# Side-chain substitutions in an antibody Fv against a Shinella HEAT repeat protein

The target, a HEAT repeat protein from Shinella: MNRSYWSRPVTFETTTLGVYRTISSTAEAARVLLDDWPVDEGAAWSVAQQKCLVALEGGIDHEEARQAFLKAAEEAGVFVRDS

The starting Fv: VH: EVQLVESGGGLVQPGGSLRLSCAASGFTFSDYDMNWVRQAPGKGLEWVGEIFNLGNFYTTHYAESVKGRFTISRDDSKNSLYLQMNSLKTEDTAVYYCARYVQEINEGGYIVQYFDPWGQGTTVTVSS VL: DIVMTQTPLSLSVTPGQPASISCKSSQSITNNDLFNMLNWVLQKPGQSPQRLIYEASNRHSGVPDRFSGSGSGTDFTLKISRVEAEDVGVYYCMQYYDYITFGQGTKLEIK

Predicted complex (target, then binder):
Amino acid sequence: MNRSYWSRPVTFETTTLGVYRTISSTAEAARVLLDDWPVDEGAAWSVAQQKCLVALEGGIDHEEARQAFLKAAEEAGVFVRDS
Amino acid sequence: EVQLVESGGGLVQPGGSLRLSCAASGFTFSDYDMNWVRQAPGKGLEWVGEIFNLGNFYTTHYAESVKGRFTISRDDSKNSLYLQMNSLKTEDTAVYYCARYVQEINEGGYIVQYFDPWGQGTTVTVSS
Amino acid sequence: DIVMTQTPLSLSVTPGQPASISCKSSQSITNNDLFNMLNWVLQKPGQSPQRLIYEASNRHSGVPDRFSGSGSGTDFTLKISRVEAEDVGVYYCMQYYDYITFGQGTKLEIK
């Protein structure tokens, strides 16, 4: 069972233009997807939430949750740097 | 000065219970994950378990040898880490260390993780 | 669990001579063929463990350059180019790829 921390963080632009946030864990990603996401719909957004929950329960590798978060960011037009 | 001080060790009978404490100072305790590591007399280091910070929901994980018997907790308002040990066995005899888990991002963007500092340790002896 | 196997378990070295310690993992602990999730830890006699090497090859601050680490995948090595009396102690490798496990330790003594 893998730890919740990722080997690489993700840095992305928040809903405030020019303001960036860095997250380094599945738990942080889950919180961002729930509380601080620019949309409340989308297939990749739903998959990322599900992958984060399953990874936190030990059902999948946390890297899968990280990749799902990146796909949700692409879907929502969230600019990612340093991934 | 970053410092960790363990306490609460002692002599206990098999099947008994004991609670260890680790007092932290010199850093923002609530920002860091914390770990327990033990060392049986004349033996090597054995990871006991971890507790994450609030940002990771205080999630705990344990080595198989202690799972179900040991519980790690923390109180961020008191800068303290705890280890509750139940159903103790003679094999649990060891020096118990607490250790701060440090995370840094290297030049390649990877999260480097290591223990710093380690406490001085507290001795638990499980014997009839 | 990832098993970490150290060889030798004990090493007696004449001062000024080199020492080499092997650490092998039961599976790769190198992420993307690049990031080694392997540390070396030193426990001097009567002391708590202390950090030595991170990311397989990088010395922590204050560690002399006679210490060097190398390796990737499943095979890692710690070398001391010229052993000094202050180097005595037990050396542990530690992985954090999947939870945390330590090698058995290698005791370094001066003969």

The site centres on the target loop from M1 to P9, with S24, S25 and the helical residues A27, E28 and R31 alongside. Every structure and binding effect described here is computed, not measured. Antibody numbering runs sequentially along each chain. Each variant is built on and compared with the working design, the best so far.

1. The substitutions are G to L at heavy-chain position 55, I to L at heavy-chain 111, and Y to D at light-chain 99. G55 grazes the target helix and Y99 skims target N2 and R3, while I111, in CDR-H3, rests against target S7, R8, P9 and S24. The predicted effect on affinity is strongly beneficial, and this becomes the working design. L111 keeps a backbone hydrogen bond to S7 and trades contact with R8 for Y5; the other two remain peripheral. Leucine may fit the loop better, but the contributions cannot be separated.

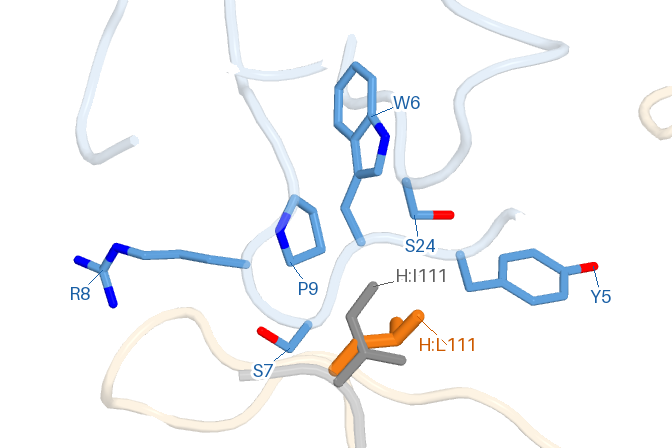
I to L at heavy-chain 111 beside target Y5 to P9 and S24, with the old side chain gray, the new orange and the target blue. Dashes in these pictures mark polar contacts in a single prediction; the text follows the consensus of the predictions, so the two can differ.

2. Q to W at heavy-chain position 103 replaces a CDR-H3 residue lying against target Y5. In terms of predicted binding, the variant is far inferior to the working design. Tryptophan still meets Y5, and light-chain F35 gains target S7, so the contacts do not explain the loss. The rigid indole may be too bulky here.

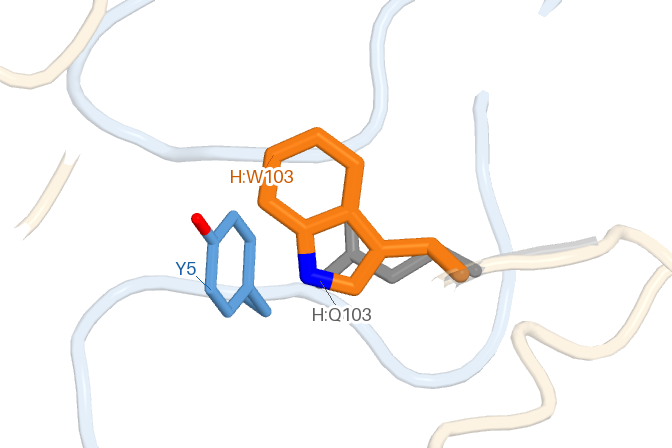
Q to W at heavy-chain 103, with target Y5.

3. This variant combines G to I at heavy-chain position 109, L to Y at heavy-chain 111, and I to D at light-chain 100. G109 skims target S7 to P9, L111 nestles against that loop, and I100 contacts target R3. Modelled engagement is greatly reduced. No reliable pose emerges, so crowding by the larger CDR-H3 side chains is only a guess.

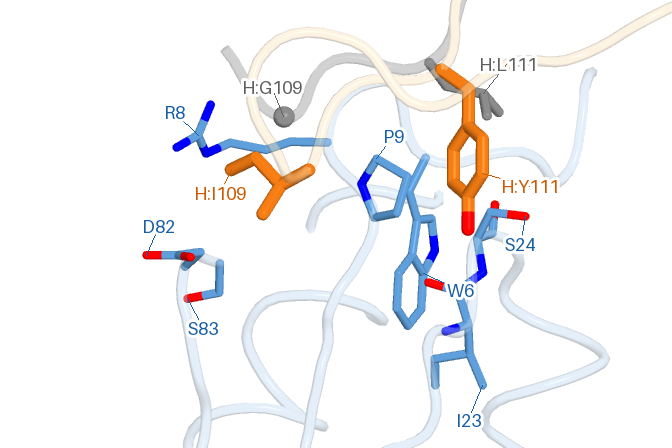
Heavy-chain G to I at 109 and L to Y at 111, overlaid on the earlier pose near target W6, R8, P9 and S24.

4. The heavy chain takes D to N at position 33, N to Y at 56, and F to L at 57. D33 in CDR-H1 and N56 in CDR-H2 both hydrogen-bond to target Y5, N56 also bonds to target S25, and F57 covers target A27 and R31. I'd call this a heavy loser for predicted binding. The complex cannot be modelled with confidence; disturbing two polar partners of Y5 is a plausible cause.

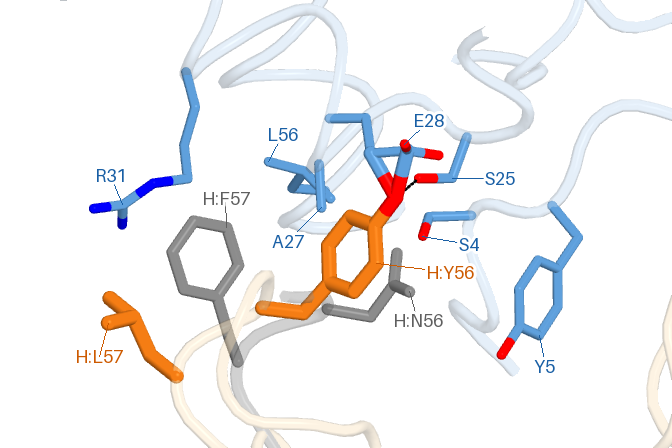
Heavy-chain N to Y at 56 and F to L at 57, with target Y5, S25, A27 and R31.

5. L to Y at heavy-chain position 55 alters a residue that brushes target A27, E28 and R31. The Fv is expected to end up binding about as well as before, so leucine stays. The ring settles against E28, apparently adding little at this edge of the site.

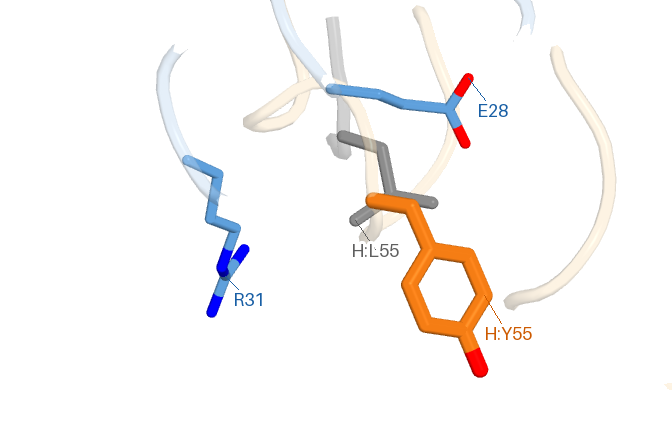
L to Y at heavy-chain 55, with target E28 and R31.

6. CDR-H3 takes I to V at heavy-chain position 105, G to Q at 109, and Y to K at 110. I105 contacts target P9, Y110 contacts target S7, and G109 skims the same stretch. The set appears to impair predicted binding. V105 retains P9, but Q109 and K110 make only glancing contact. Losing the aromatic surface may outweigh contacts gained elsewhere with target Y5, W6 and R8.

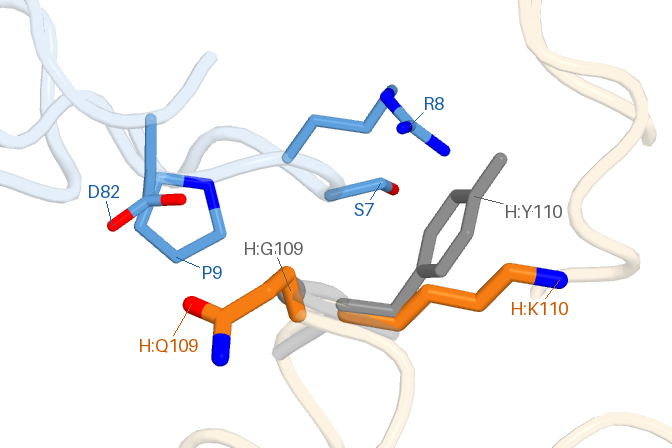
Heavy-chain G to Q at 109 and Y to K at 110, with target S7, R8, P9 and D82.

7. The heavy-chain substitutions are F to S at position 52, N to M at 56, and G to E at 108. F52 leans on target Y5, N56 hydrogen-bonds to target Y5 and S25, and the G108 backbone bonds to target R8. The computed effect on affinity is detrimental. E108 preserves the backbone bond, but S52 hardly reaches Y5, and M56 makes contact without either hydrogen bond. A looser hold on Y5 is the likely cost.

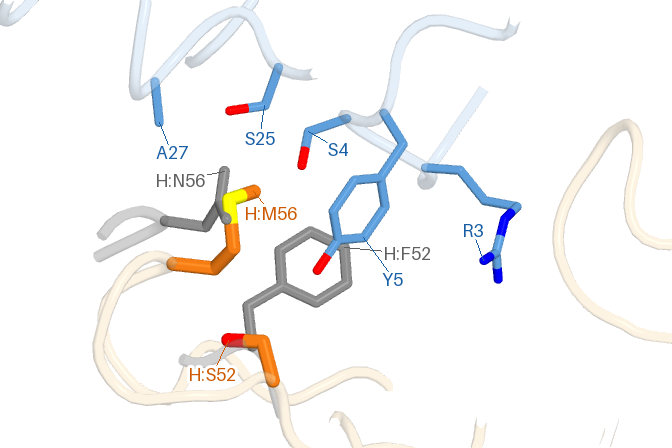
Heavy-chain F to S at 52 and N to M at 56, with target Y5, S25 and A27.

8. Here D to A at heavy-chain position 33 joins G to I at heavy-chain 108 and N to L at light-chain 31. D33 bonds to target Y5, G108 bonds to target R8, and N31 grazes target S7. For binding, the model rates this inferior to the working design. I108 and L31 behave much like their predecessors, whereas alanine cannot hydrogen-bond to Y5, making it the leading suspect.

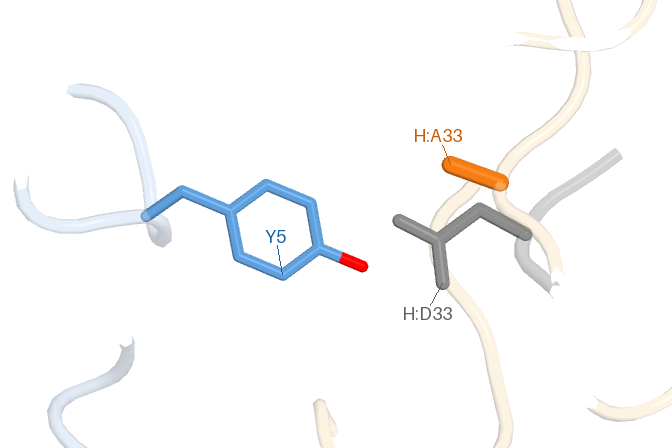
D to A at heavy-chain 33, with target Y5.

9. The heavy chain receives D to G at position 33, I to R at 105, and Y to L at 110, replacing partners of target Y5, P9 and S7 respectively. Predicted engagement falls sharply. There is no trustworthy pose to inspect, but removing a hydrogen-bond acceptor and placing a charge beside nonpolar proline could both contribute.

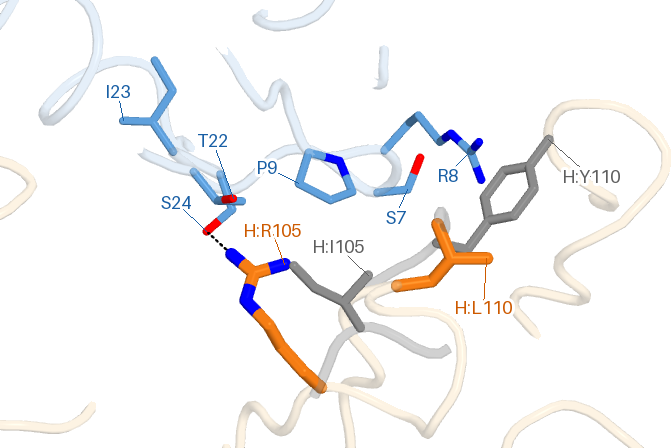
Heavy-chain I to R at 105 and Y to L at 110, with target S7, R8, P9 and S24.

10. This variant carries E to Q at heavy-chain position 50, F to Y at heavy-chain 57, and M to N at light-chain 37. E50 forms a salt bridge with target R3, F57 covers target A27 and R31, and M37 brushes target S7. I'd call it a loser for modelled binding. Y57 keeps the helix contacts, while Q50 and N37 have no consistent target partner. Neutralising the charge opposite R3 probably matters most.

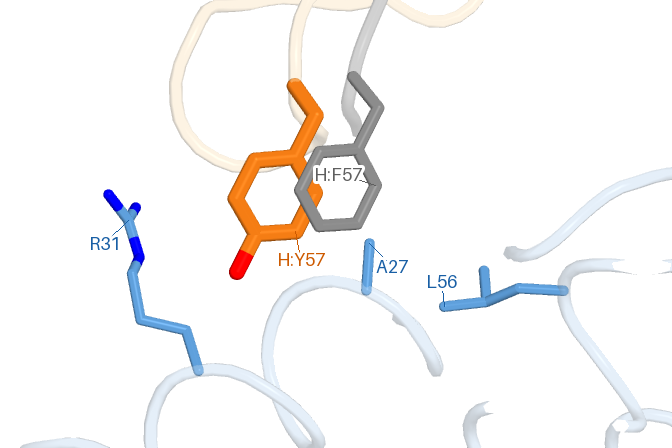
F to Y at heavy-chain 57, with target A27, R31 and L56.

11. The substitutions are F to K at heavy-chain position 52, L to D at heavy-chain 54, and L to E at light-chain 34. F52 rests on target Y5, the L54 backbone bonds to target R31, and L34 makes no lasting contact. The Fv is predicted to end up binding better, and all three enter the working design. K52 still meets Y5, D54 keeps the backbone bond, and E34 stays unengaged, so these contacts do not explain the gain. An acid near R31 may help electrostatically.

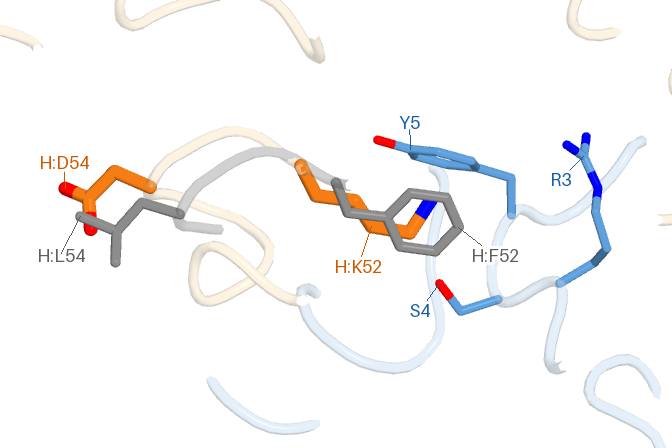
Heavy-chain F to K at 52 and L to D at 54, with target R3, S4 and Y5.

12. L to A at heavy-chain position 55 accompanies Q to K at heavy-chain 103 and N to H at light-chain 31. L55 now contacts target E28, Q103 contacts target Y5, and N31 hydrogen-bonds to target S7. The combination appears to leave computed binding about unchanged and is not kept. A55 withdraws from E28 and H31 touches S7 without the bond, but K103 bonds to Y5, and heavy-chain E50 regains an R3 salt bridge missing from the working design's model. Gains and losses may cancel.

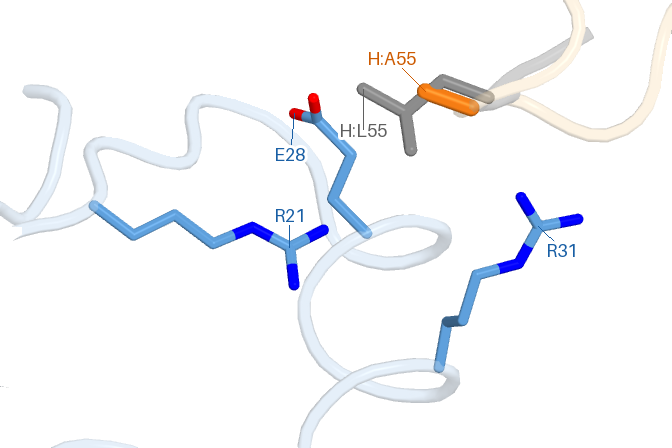
L to A at heavy-chain 55, with target R21, E28 and R31.

13. D to I at light-chain position 99 changes a CDR-L3 residue that just reaches target M1. Essentially no effect on affinity is expected, and aspartate stays. Isoleucine touches M1 just as lightly, suggesting that charge matters little here.

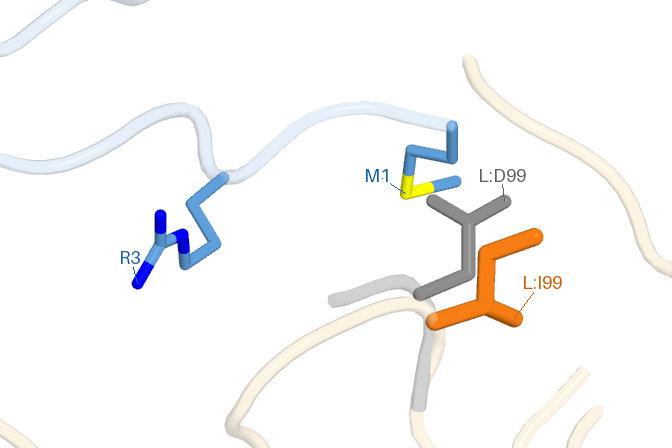
D to I at light-chain 99, with target M1 and R3.

14. K to Q at heavy-chain position 52 changes a CDR-H2 residue lying against target Y5. In predicted binding the variant is superior, and it becomes the working design. Glutamine keeps the same contact, leaving the reason open. A neutral amide may suit the neighbourhood of target R3 better than another positive charge.

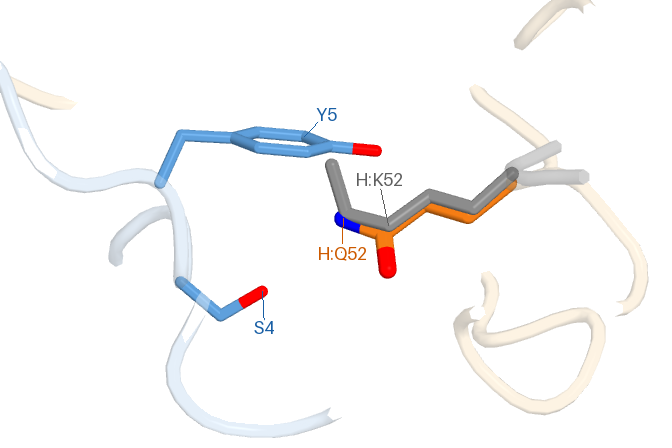
K to Q at heavy-chain 52, with target S4 and Y5.

15. The heavy chain takes N to H at position 56, Q to I at 103, and Y to H at 110. N56 bonds to target Y5 and S25, Q103 contacts Y5, and Y110 lies along target S7 and R8. Modelled engagement is much reduced. H56 keeps the S25 bond but loses the one to Y5, I103 still meets Y5, and H110 only skims the loop. These losses plausibly outweigh new contacts with target M1, R3, W6 and E28.

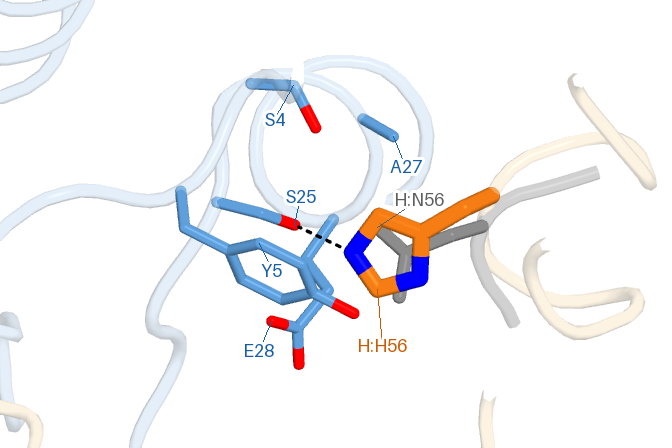
N to H at heavy-chain 56, with target Y5, S25, A27 and E28.

Variant 14 is the best overall and is predicted to bind far better than the start. It carries heavy-chain Q52, D54, L55 and L111 with light-chain E34 and D99.

Its sequence: VH: EVQLVESGGGLVQPGGSLRLSCAASGFTFSDYDMNWVRQAPGKGLEWVGEIQNDLNFYTTHYAESVKGRFTISRDDSKNSLYLQMNSLKTEDTAVYYCARYVQEINEGGYLVQYFDPWGQGTTVTVSS VL: DIVMTQTPLSLSVTPGQPASISCKSSQSITNNDEFNMLNWVLQKPGQSPQRLIYEASNRHSGVPDRFSGSGSGTDFTLKISRVEAEDVGVYYCMQYYDDITFGQGTKLEIK

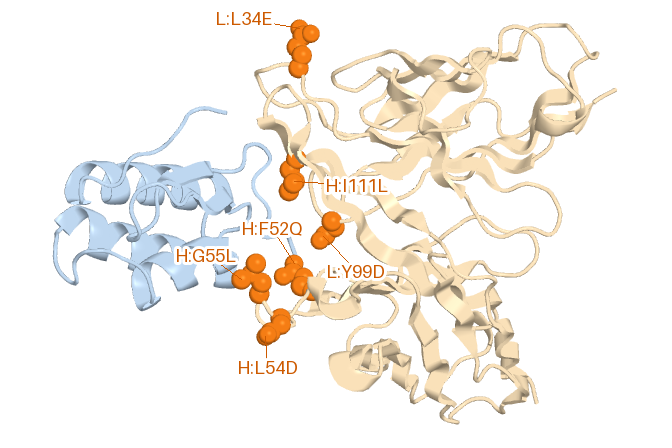
The final complex, with the target pale blue, the Fv pale orange and side chains that differ from the start as orange spheres.

The predictions favor a binder that surrounds target Y5 with polar side chains: heavy-chain D33 and N56 for hydrogen bonds, and Q52 and Q103 for close contact. Single substitutions support glutamine over lysine at 52 and strongly over tryptophan at 103. Along target S7 to P9, the favored heavy-chain residues are aliphatic I105 and L111 and aromatic Y110, with backbone bonds from 108 and 111. Acidic heavy-chain E50 and nonpolar light-chain I100 meet target R3, while aromatic heavy-chain F57 covers the helix.

Heavy-chain 55 and light-chain 99 look tolerant. The predictions argue against great bulk at heavy-chain 103, neutralising heavy-chain E50, or replacing heavy-chain D33, N56 or Y110, although all but the first of these warnings rest on grouped substitutions.